The target was a DUF503 domain-containing protein from Actinomycetota. Its site was a largely helical, arginine-rich surface with an adjoining loop, and the binder was an antibody Fv.

Target sequence: MFTGILELDLLLGDVHSLKEKRTVVRPIVSEVRRRFEVAVAEVGHLQLHRRSLIGVAVVAPDAAHCRRVLDACERWVVARPEIEVLSAHQRLVGDDDEFEAPDVGDDEPSFAQPRQRPGEEDQP

Starting design: VH: QVQLVQSGAEVKKPGASVKVSCKAFGYTFTENLIHWVRQAPGQGLEWVGWINPNGGATNYAQKFQGRVTMTRDTSISTAYMELSRLRSDDTAVYYCARHDYLYNNFDIWGQGTMVTVSS VL: DIQMTQSPSSVSASVGDRVTIACRASESIRNDLNWYQQRPGKAPQLLIYAASTLQSGVPSRFSGSGSGTDFTLTINSLQPEDFATYYCQQIHRLIATFGGGTKLEIK

Predicted starting complex, target first:
């Protein structure tokens, strides 16, 4: 059994309250869940108006299935006009030596390759 | 059942603009990106860009930046590509194609629209 | 952008022959490689995705292999309808890049 995990760090445009943030984030979470049949929720930046960390999880009998589904989730989110994906980090958890080890850090985006923390930028 | 149906052939003079349509059938139009790809006579496939029908976001190949505009009308499930300041080397068949997010391919293609630019 | 290099640019072959077409990506694309067939005067059609998975309705004489940067399309026992142009493609960050195409002609 393999578990795939995707973390998407989002920047939200013209958002000025937590209420307004929910009107942007909630539809994204709902659509990702519906389209790809994954577990998905906002898991970070909960008190920030213009940021949201989205966590996605999928279980499958093989690594390729997990990766395909998580890549699809990432592609769909990237195509959204109302947000910008600042970073994307994928990892797989399984009992197979062909898997990449789980990251203890936050530095392996599958779509974007950010090198910075807040206050420093590195473009793809 | 799923198909993309494009507008008919166009003949234009250099300096004019052309607008090609792509109407979707058999699926929810707003759920997939639409890509545009062109093919000059006897040549290969060249990517032009994409539009997300949900919200209207676009991304254009650098070669076409400033001359191409992609739009859509969700009420009639139709995507559009407009190319301005036409040159003779814009003569090509223009295709629309649907992006399958899960398998990351173009699973459905329109039949193509021939655009001829001649003086 | 990832460049896709396809070879040969053309192949002459007879019905019943086995043909191999190569595609190389400028950087690793894992197995995320598509093959399209374009018959003369027609739109391209998806043939193979994920390097080796046949699209529904595609005959088993077609096969794809490879991962990373080097990929191969093989057609076993050519049929008259297989004389067409074949394109490889990758899509990264929603930007598509095609190989230059391989025209398969009757000898």
């Amino acid at each position: 059994m393999f578990t795939g995990i995707l973390e998407l760090d989002l920047l939200l445009g013209d958002v000025h309250s937590l209420k307004e943030k929910r009107t942007v984030v909630r539809p994204i979470v709902s659509e990702v869940r519906r389209r790809f049949e994954v577990a998905v929720a906002e898991v970070g930046h909960l008190q920030l108006h213009r940021r949201s960390l989205i966590g996605v999880a999928v279980v499958a009998p093989d690594a390729a299935h997990c990766r395909r589904v998580l890549d699809a989730c990432e592609r769909w989110v990237v195509a959204r006009p109302e947000i910008e994906v600042l970073s994307a980090h994928q990892r797989l958890v399984g009992d197979d030596d062909e898997f990449e080890a789980p990251d203890v850090g936050d530095d392996e985006p599958s779509f974007a390759q950010p090198r910075q923390r807040p206050g420093e930028e590195d473009q793809p | 059942q799923v198909q993309l149906v494009q507008s008919g052939a166009e003949v234009k003079k250099p300096g004019a603009s052309v607008k090609v349509s792509c109407k979707a059938f058999g699926y929810t139009f707003t759920e997939n990106l639409i890509h545009w790809v062109r093919q000059a006579p006897g040549q290969g496939l060249e990517w032009v860009g994409w539009i997300n029908p949900n919200g209207g976001a676009t991304n254009y190949a650098q070669k076409f930046q400033g001359r191409v505009t992609m739009t859509r009308d969700t009420s009639i499930s139709t995507a559009y590509m407009e190319l301005s300041r036409l040159r003779s080397d814009d003569t090509a068949v223009y295709y629309c194609a649907r992006h399958d997010y899960l398998y990351n391919n173009f699973d459905i293609w329109g039949q193509g629209t021939m655009v001829t630019v001649s003086s | 952008d990832i460049q896709m290099t396809q070879s040969p640019s053309s192949v002459s072959a007879s019905v019943g022959d086995r043909v191999t077409i190569a595609c190389r990506a400028s950087e690793s694309i894992r197995n995320d490689l598509n093959w399209y067939q374009q018959r003369p005067g027609k739109a391209p059609q998806l043939l193979i995705y994920a390097a080796s998975t046949l699209q529904s309705g595609v005959p088993s004489r077609f096969s794809g292999s490879g991962s990373g940067t080097d990929f191969t399309l093989t057609i076993n026992s050519l049929q008259p309808e297989d004389f067409a142009t074949y394109y490889c493609q990758q899509i990264h960050r929603l930007i598509a890049t095609f190989g230059g195409g391989t025209k398969l002609e009757i000898k």

All structures were modelled, so every effect on binding is a prediction rather than a measurement. Numbering is sequential along each chain; binder residues are marked VH or VL, and unmarked residues belong to the target. Each mutant was made from and compared with the incumbent, the best design so far.

VH E31D was predicted to be affinity-neutral and was not kept. The shorter CDR-H1 acid exchanged a salt bridge with Arg34 for one with Arg35, while VH Tyr101 lost contact with Phe36. One ion pair apparently stood in for the other.

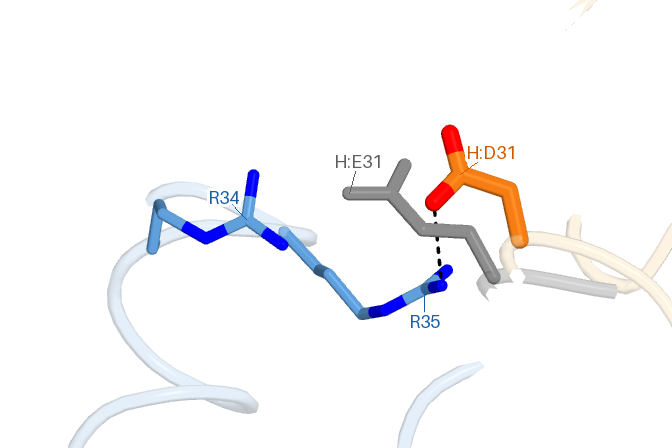
VH E31D beside Arg34 and Arg35, with the old side chain gray, the new one orange and target residues blue. Only one of the repeated predictions is pictured each time, with dashes for its possible hydrogen bonds; only those that persist from model to model count as bonds in the text.

The VH N54D mutant was predicted to bind better and became the incumbent. In CDR-H2, asparagine had only grazed Arg80, whereas aspartate lay against it and formed a salt bridge. Adding a complementary charge without extra bulk probably explained the gain, though the pose also shifted, bringing VH Tyr101 against Arg35.

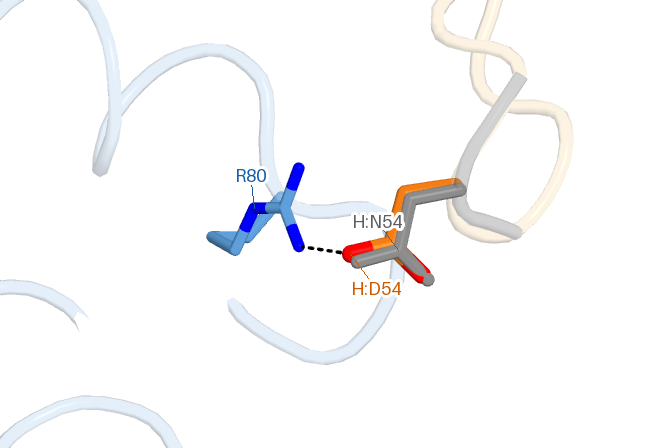
VH N54D beside Arg80.

With VH N32P and N104Y, predicted binding became far worse, and no reliable pose emerged. VH Asn32 had been marginal, but VH Asn104 in CDR-H3 had both touched and hydrogen-bonded to Arg75. Tyrosine may have crowded that arginine, or proline may have distorted CDR-H1.

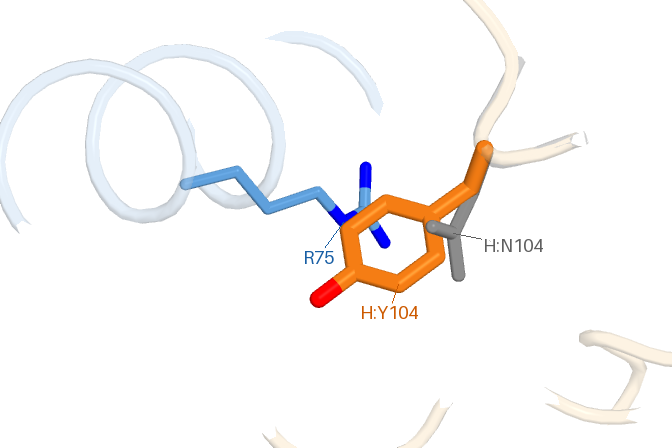
VH N104Y beside Arg75, overlaid on the incumbent's pose.

Carrying VH G55N, VH N104H and VL H92G, the Fv was expected to be a far weaker binder. It could not be placed with confidence. VH Gly55 had only brushed Pro81 and VL His92 had lacked a steady partner, so disruption of the VH Asn104 hydrogen bond to Arg75 was a plausible, though unisolated, cause.

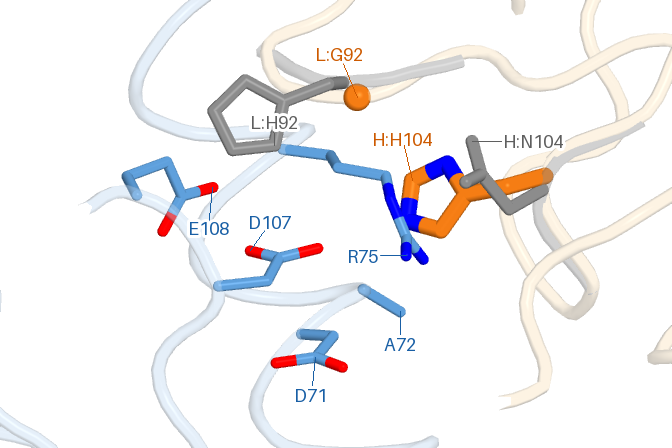
VH N104H and VL H92G near Asp71, Ala72 and Arg75, overlaid on the incumbent's pose.

Together, VH G55D, Y101E and L102Y greatly impaired modelled binding. In CDR-H3, VH Tyr101 had rested against Arg35, Phe36, Arg75 and Trp76, and VH Leu102 against Arg68 and Val69. The mutant docked elsewhere, with its glutamate at Leu48 and His49, its tyrosine at Leu11 and its aspartate just reaching Leu18 and Gln47. Losing the aromatic and aliphatic fit probably released the original site.

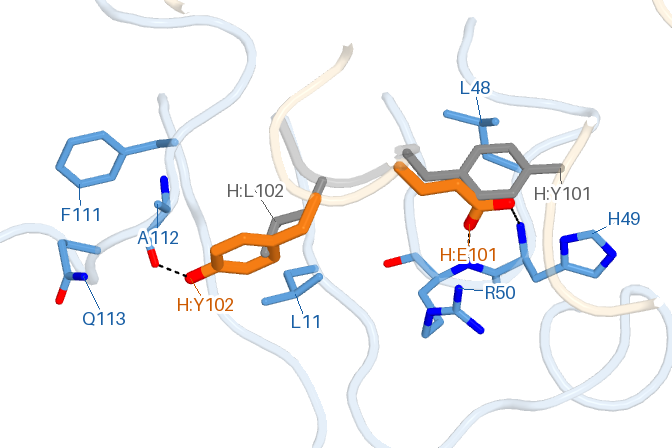
VH Y101E and L102Y near Leu11, Leu48, His49 and Arg50, with the incumbent overlaid on the mutant's pose.

The mutant with VH L33K and A57D was computed to bind far more loosely, and had no dependable pose. VH Leu33 had skimmed Ala79, and VH Ala57 had lain against Pro81. Either new charge may have been poorly accommodated beside these nonpolar residues.

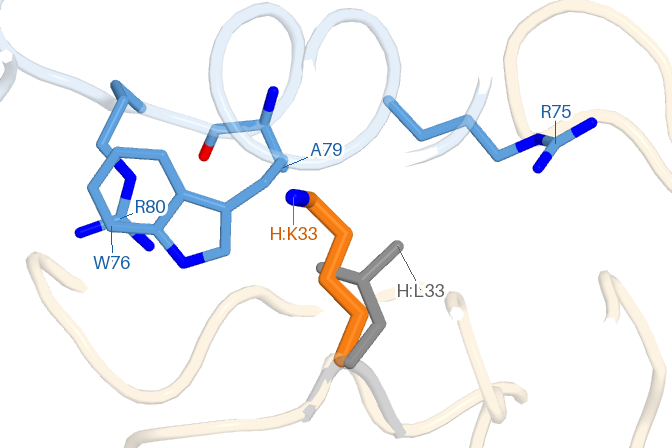
VH L33K near Arg75, Trp76, Ala79 and Arg80, overlaid on the incumbent's pose.

VH L102N alone was predicted to be strongly affinity-reducing. Leucine's packing against Arg68 and Val69 gave way to glancing contacts, and in the shifted pose VH Trp50 left Ala79 and VH Tyr101 left Arg35. Since asparagine is similar in size but polar, this position appeared to need a hydrophobic surface.

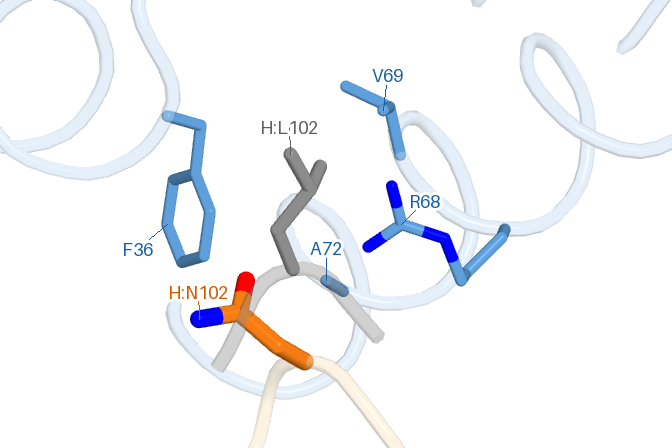
VH L102N among Phe36, Arg68, Val69 and Ala72.

The mutant combining VL D32R and H92A was predicted to bind far worse, and its placement was uncertain. VL Asp32 in CDR-L1 had formed a salt bridge with Arg75, while VL His92 had made no lasting contact. Setting an arginine opposite Arg75 probably turned attraction into repulsion, although the edits were not separated.

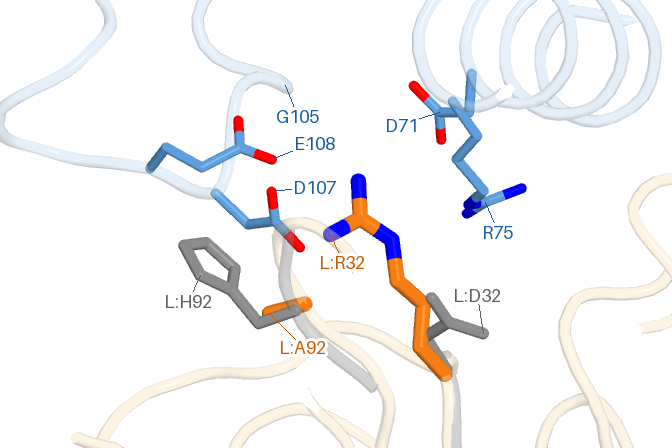
VL D32R and H92A near Asp71 and Arg75, overlaid on the incumbent's pose.

With VH N32R and N104G, modelled binding got worse. The new arginine found no steady partner, and glycine gave up the hydrogen bond and most of the contact with Arg75. As the pose shifted, contacts with Arg35 and Val69 also lapsed, and a new hydrogen bond from VL Arg30 to Gln90 apparently did not compensate.

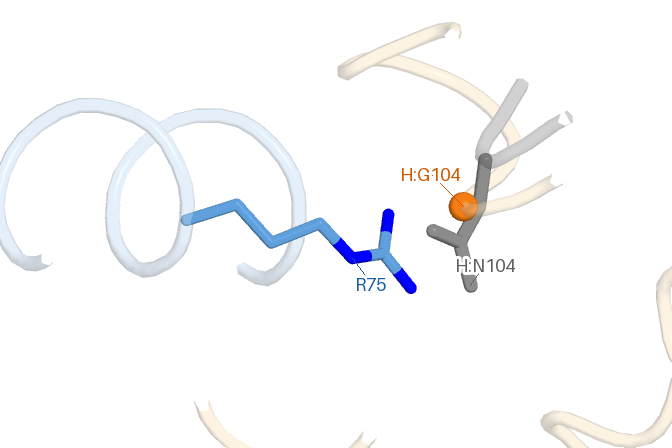
VH N104G beside Arg75.

Carrying VH E31D, VH D54E and VL H92K, the Fv was expected to be much weaker than the incumbent. VH Asp31 again paired with Arg35 in place of Arg34, VH Glu54 bridged both Arg35 and Arg80, and VL Lys92 scarcely reached Gly105. The pose shifted, costing the packing of VH position 54 against Arg80 and of VH Tyr101 against Arg35. These changes did not readily explain so large a loss.

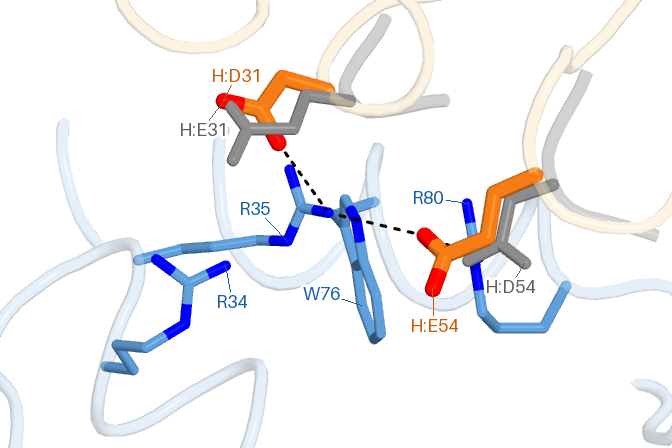
VH D54E and E31D near Arg34, Arg35, Trp76 and Arg80.

The combination of VH N32K, A57K and H99F improved predicted binding and was carried forward. Where alanine had touched only Pro81, VH Lys57 lay along Ala79, Arg80 and Pro81 and hydrogen-bonded to the backbone of Val78, Arg80 and Ile83. Lysine suits the exposed carbonyls at the end of a helix. VH Phe99 pressed against Arg75, which histidine had only grazed, while VH Lys32 had no steady contact. In the shifted pose, VH Tyr101 traded Arg35 for Ala79, VL Arg93 paired with Glu74, and VL Asp32 lost its salt bridge to Arg75. VH Lys57 and VH Phe99 were plausible contributors, but neither was tested alone.

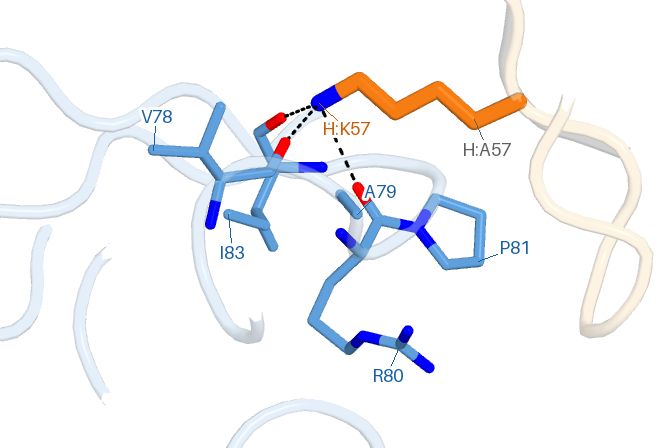
VH A57K near Val78, Ala79, Arg80, Pro81 and Ile83, with the parent design overlaid on the mutant's pose.

The mutant with VL T53L and L94D was computed to be far looser than this new incumbent. VL Leu94 in CDR-L3 had covered Arg75, Val78 and Ala79, whereas aspartate merely brushed Val78; VL Leu53 hardly reached Arg68. The pose moved, and the recently gained links to Ile83 and Glu74, and from VH Tyr101 to Ala79, were lost. A carboxylate was probably ill suited to this nonpolar patch.

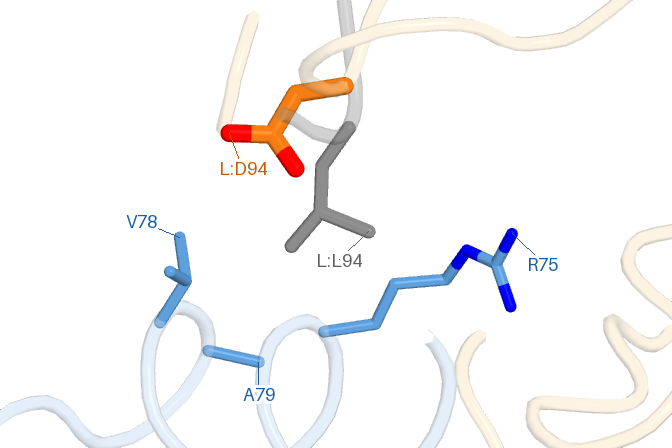
VL L94D beside Arg75, Val78 and Ala79.

VL N31D was affinity-neutral in the prediction, and the incumbent stood. Neither side chain at this CDR-L1 position engaged the target steadily, suggesting that an acid without a partner added little, even near a basic surface.

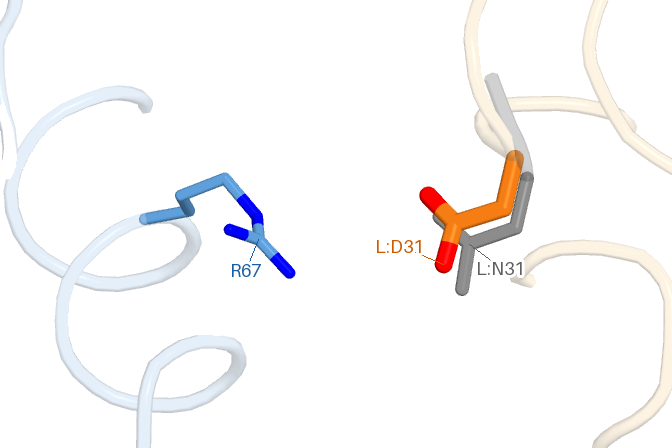
VL N31D near Arg67.

The mutant with VH K32N and VL R93N was predicted to bind better and replaced the incumbent. The restored VH Asn32 made no steady contact. VL Asn93 gave up the salt bridge with Glu74 for a faint touch on Val78, and VH Lys57 lost its hydrogen bond to Ile83. The contacts did not explain the gain, though removing two positive charges may have eased repulsion from the arginine-rich site.

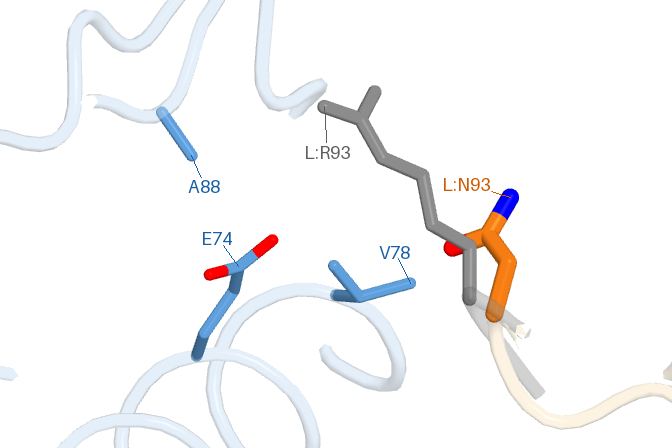
VL R93N near Glu74, Val78 and Ala88.

With VH L33F, VH Y101W and VL D32I, predicted binding fell sharply, and no trustworthy pose was found. VH Tyr101 had fitted against Phe36, Arg75 and Trp76, and VH Leu33 had bordered Ala79, so the larger rings may have been too bulky. Isoleucine removed the like-charge approach of VL Asp32 to Asp71, but its own effect could not be distinguished.

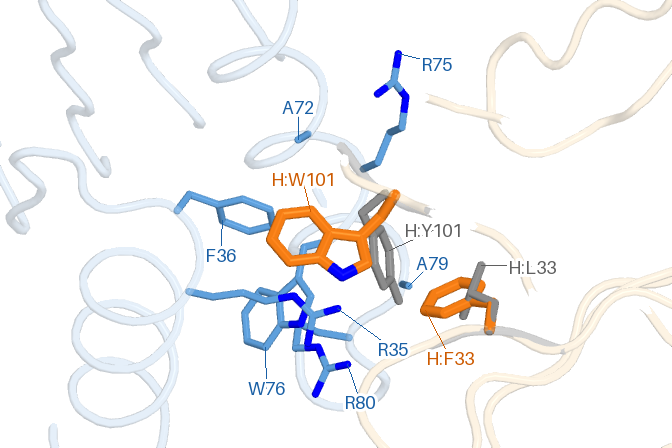
VH Y101W and L33F near Phe36, Arg75, Trp76 and Ala79, overlaid on the incumbent's pose.

The best design overall carried VH N54D, A57K and H99F with VL R93N. It had a confidently modelled interface and was predicted to bind far better than the start.

Final design: VH: QVQLVQSGAEVKKPGASVKVSCKAFGYTFTENLIHWVRQAPGQGLEWVGWINPDGGKTNYAQKFQGRVTMTRDTSISTAYMELSRLRSDDTAVYYCARFDYLYNNFDIWGQGTMVTVSS VL: DIQMTQSPSSVSASVGDRVTIACRASESIRNDLNWYQQRPGKAPQLLIYAASTLQSGVPSRFSGSGSGTDFTLTINSLQPEDFATYYCQQIHNLIATFGGGTKLEIK

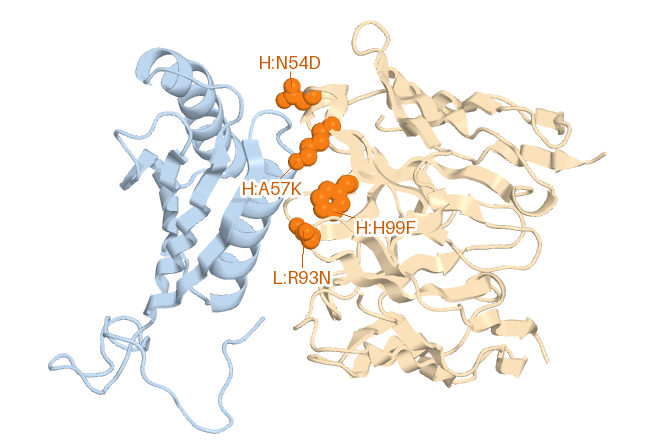
The final complex, with the target pale blue, the binder pale orange and side chains that differ from the start as orange spheres.

The predictions favored a binder that covered the helix from Arg68 to Ala79 with nonpolar and aromatic side chains: VH Leu102 at Arg68 and Val69, VH Tyr101 at Phe36, Arg75 and Trp76, VH Phe99 at Arg75, and VH Trp50 and VL Leu94 at Ala79. Around this core they favored specific polar contacts, namely VH Asn104 hydrogen-bonding to Arg75, VH Asp54 pairing with Arg80, and VH Lys57 reaching the backbone at the helix end. Either acid served at VH position 31. Single edits directly supported the aspartate at VH 54 and the leucine at VH 102; the other preferences rested on combined edits or modelled contacts. With that reservation, the predictions disfavored polar replacements for VH Leu102 or VL Leu94, substitution of VH Tyr101 or VH Asn104, and positive charge aimed at the target's arginines.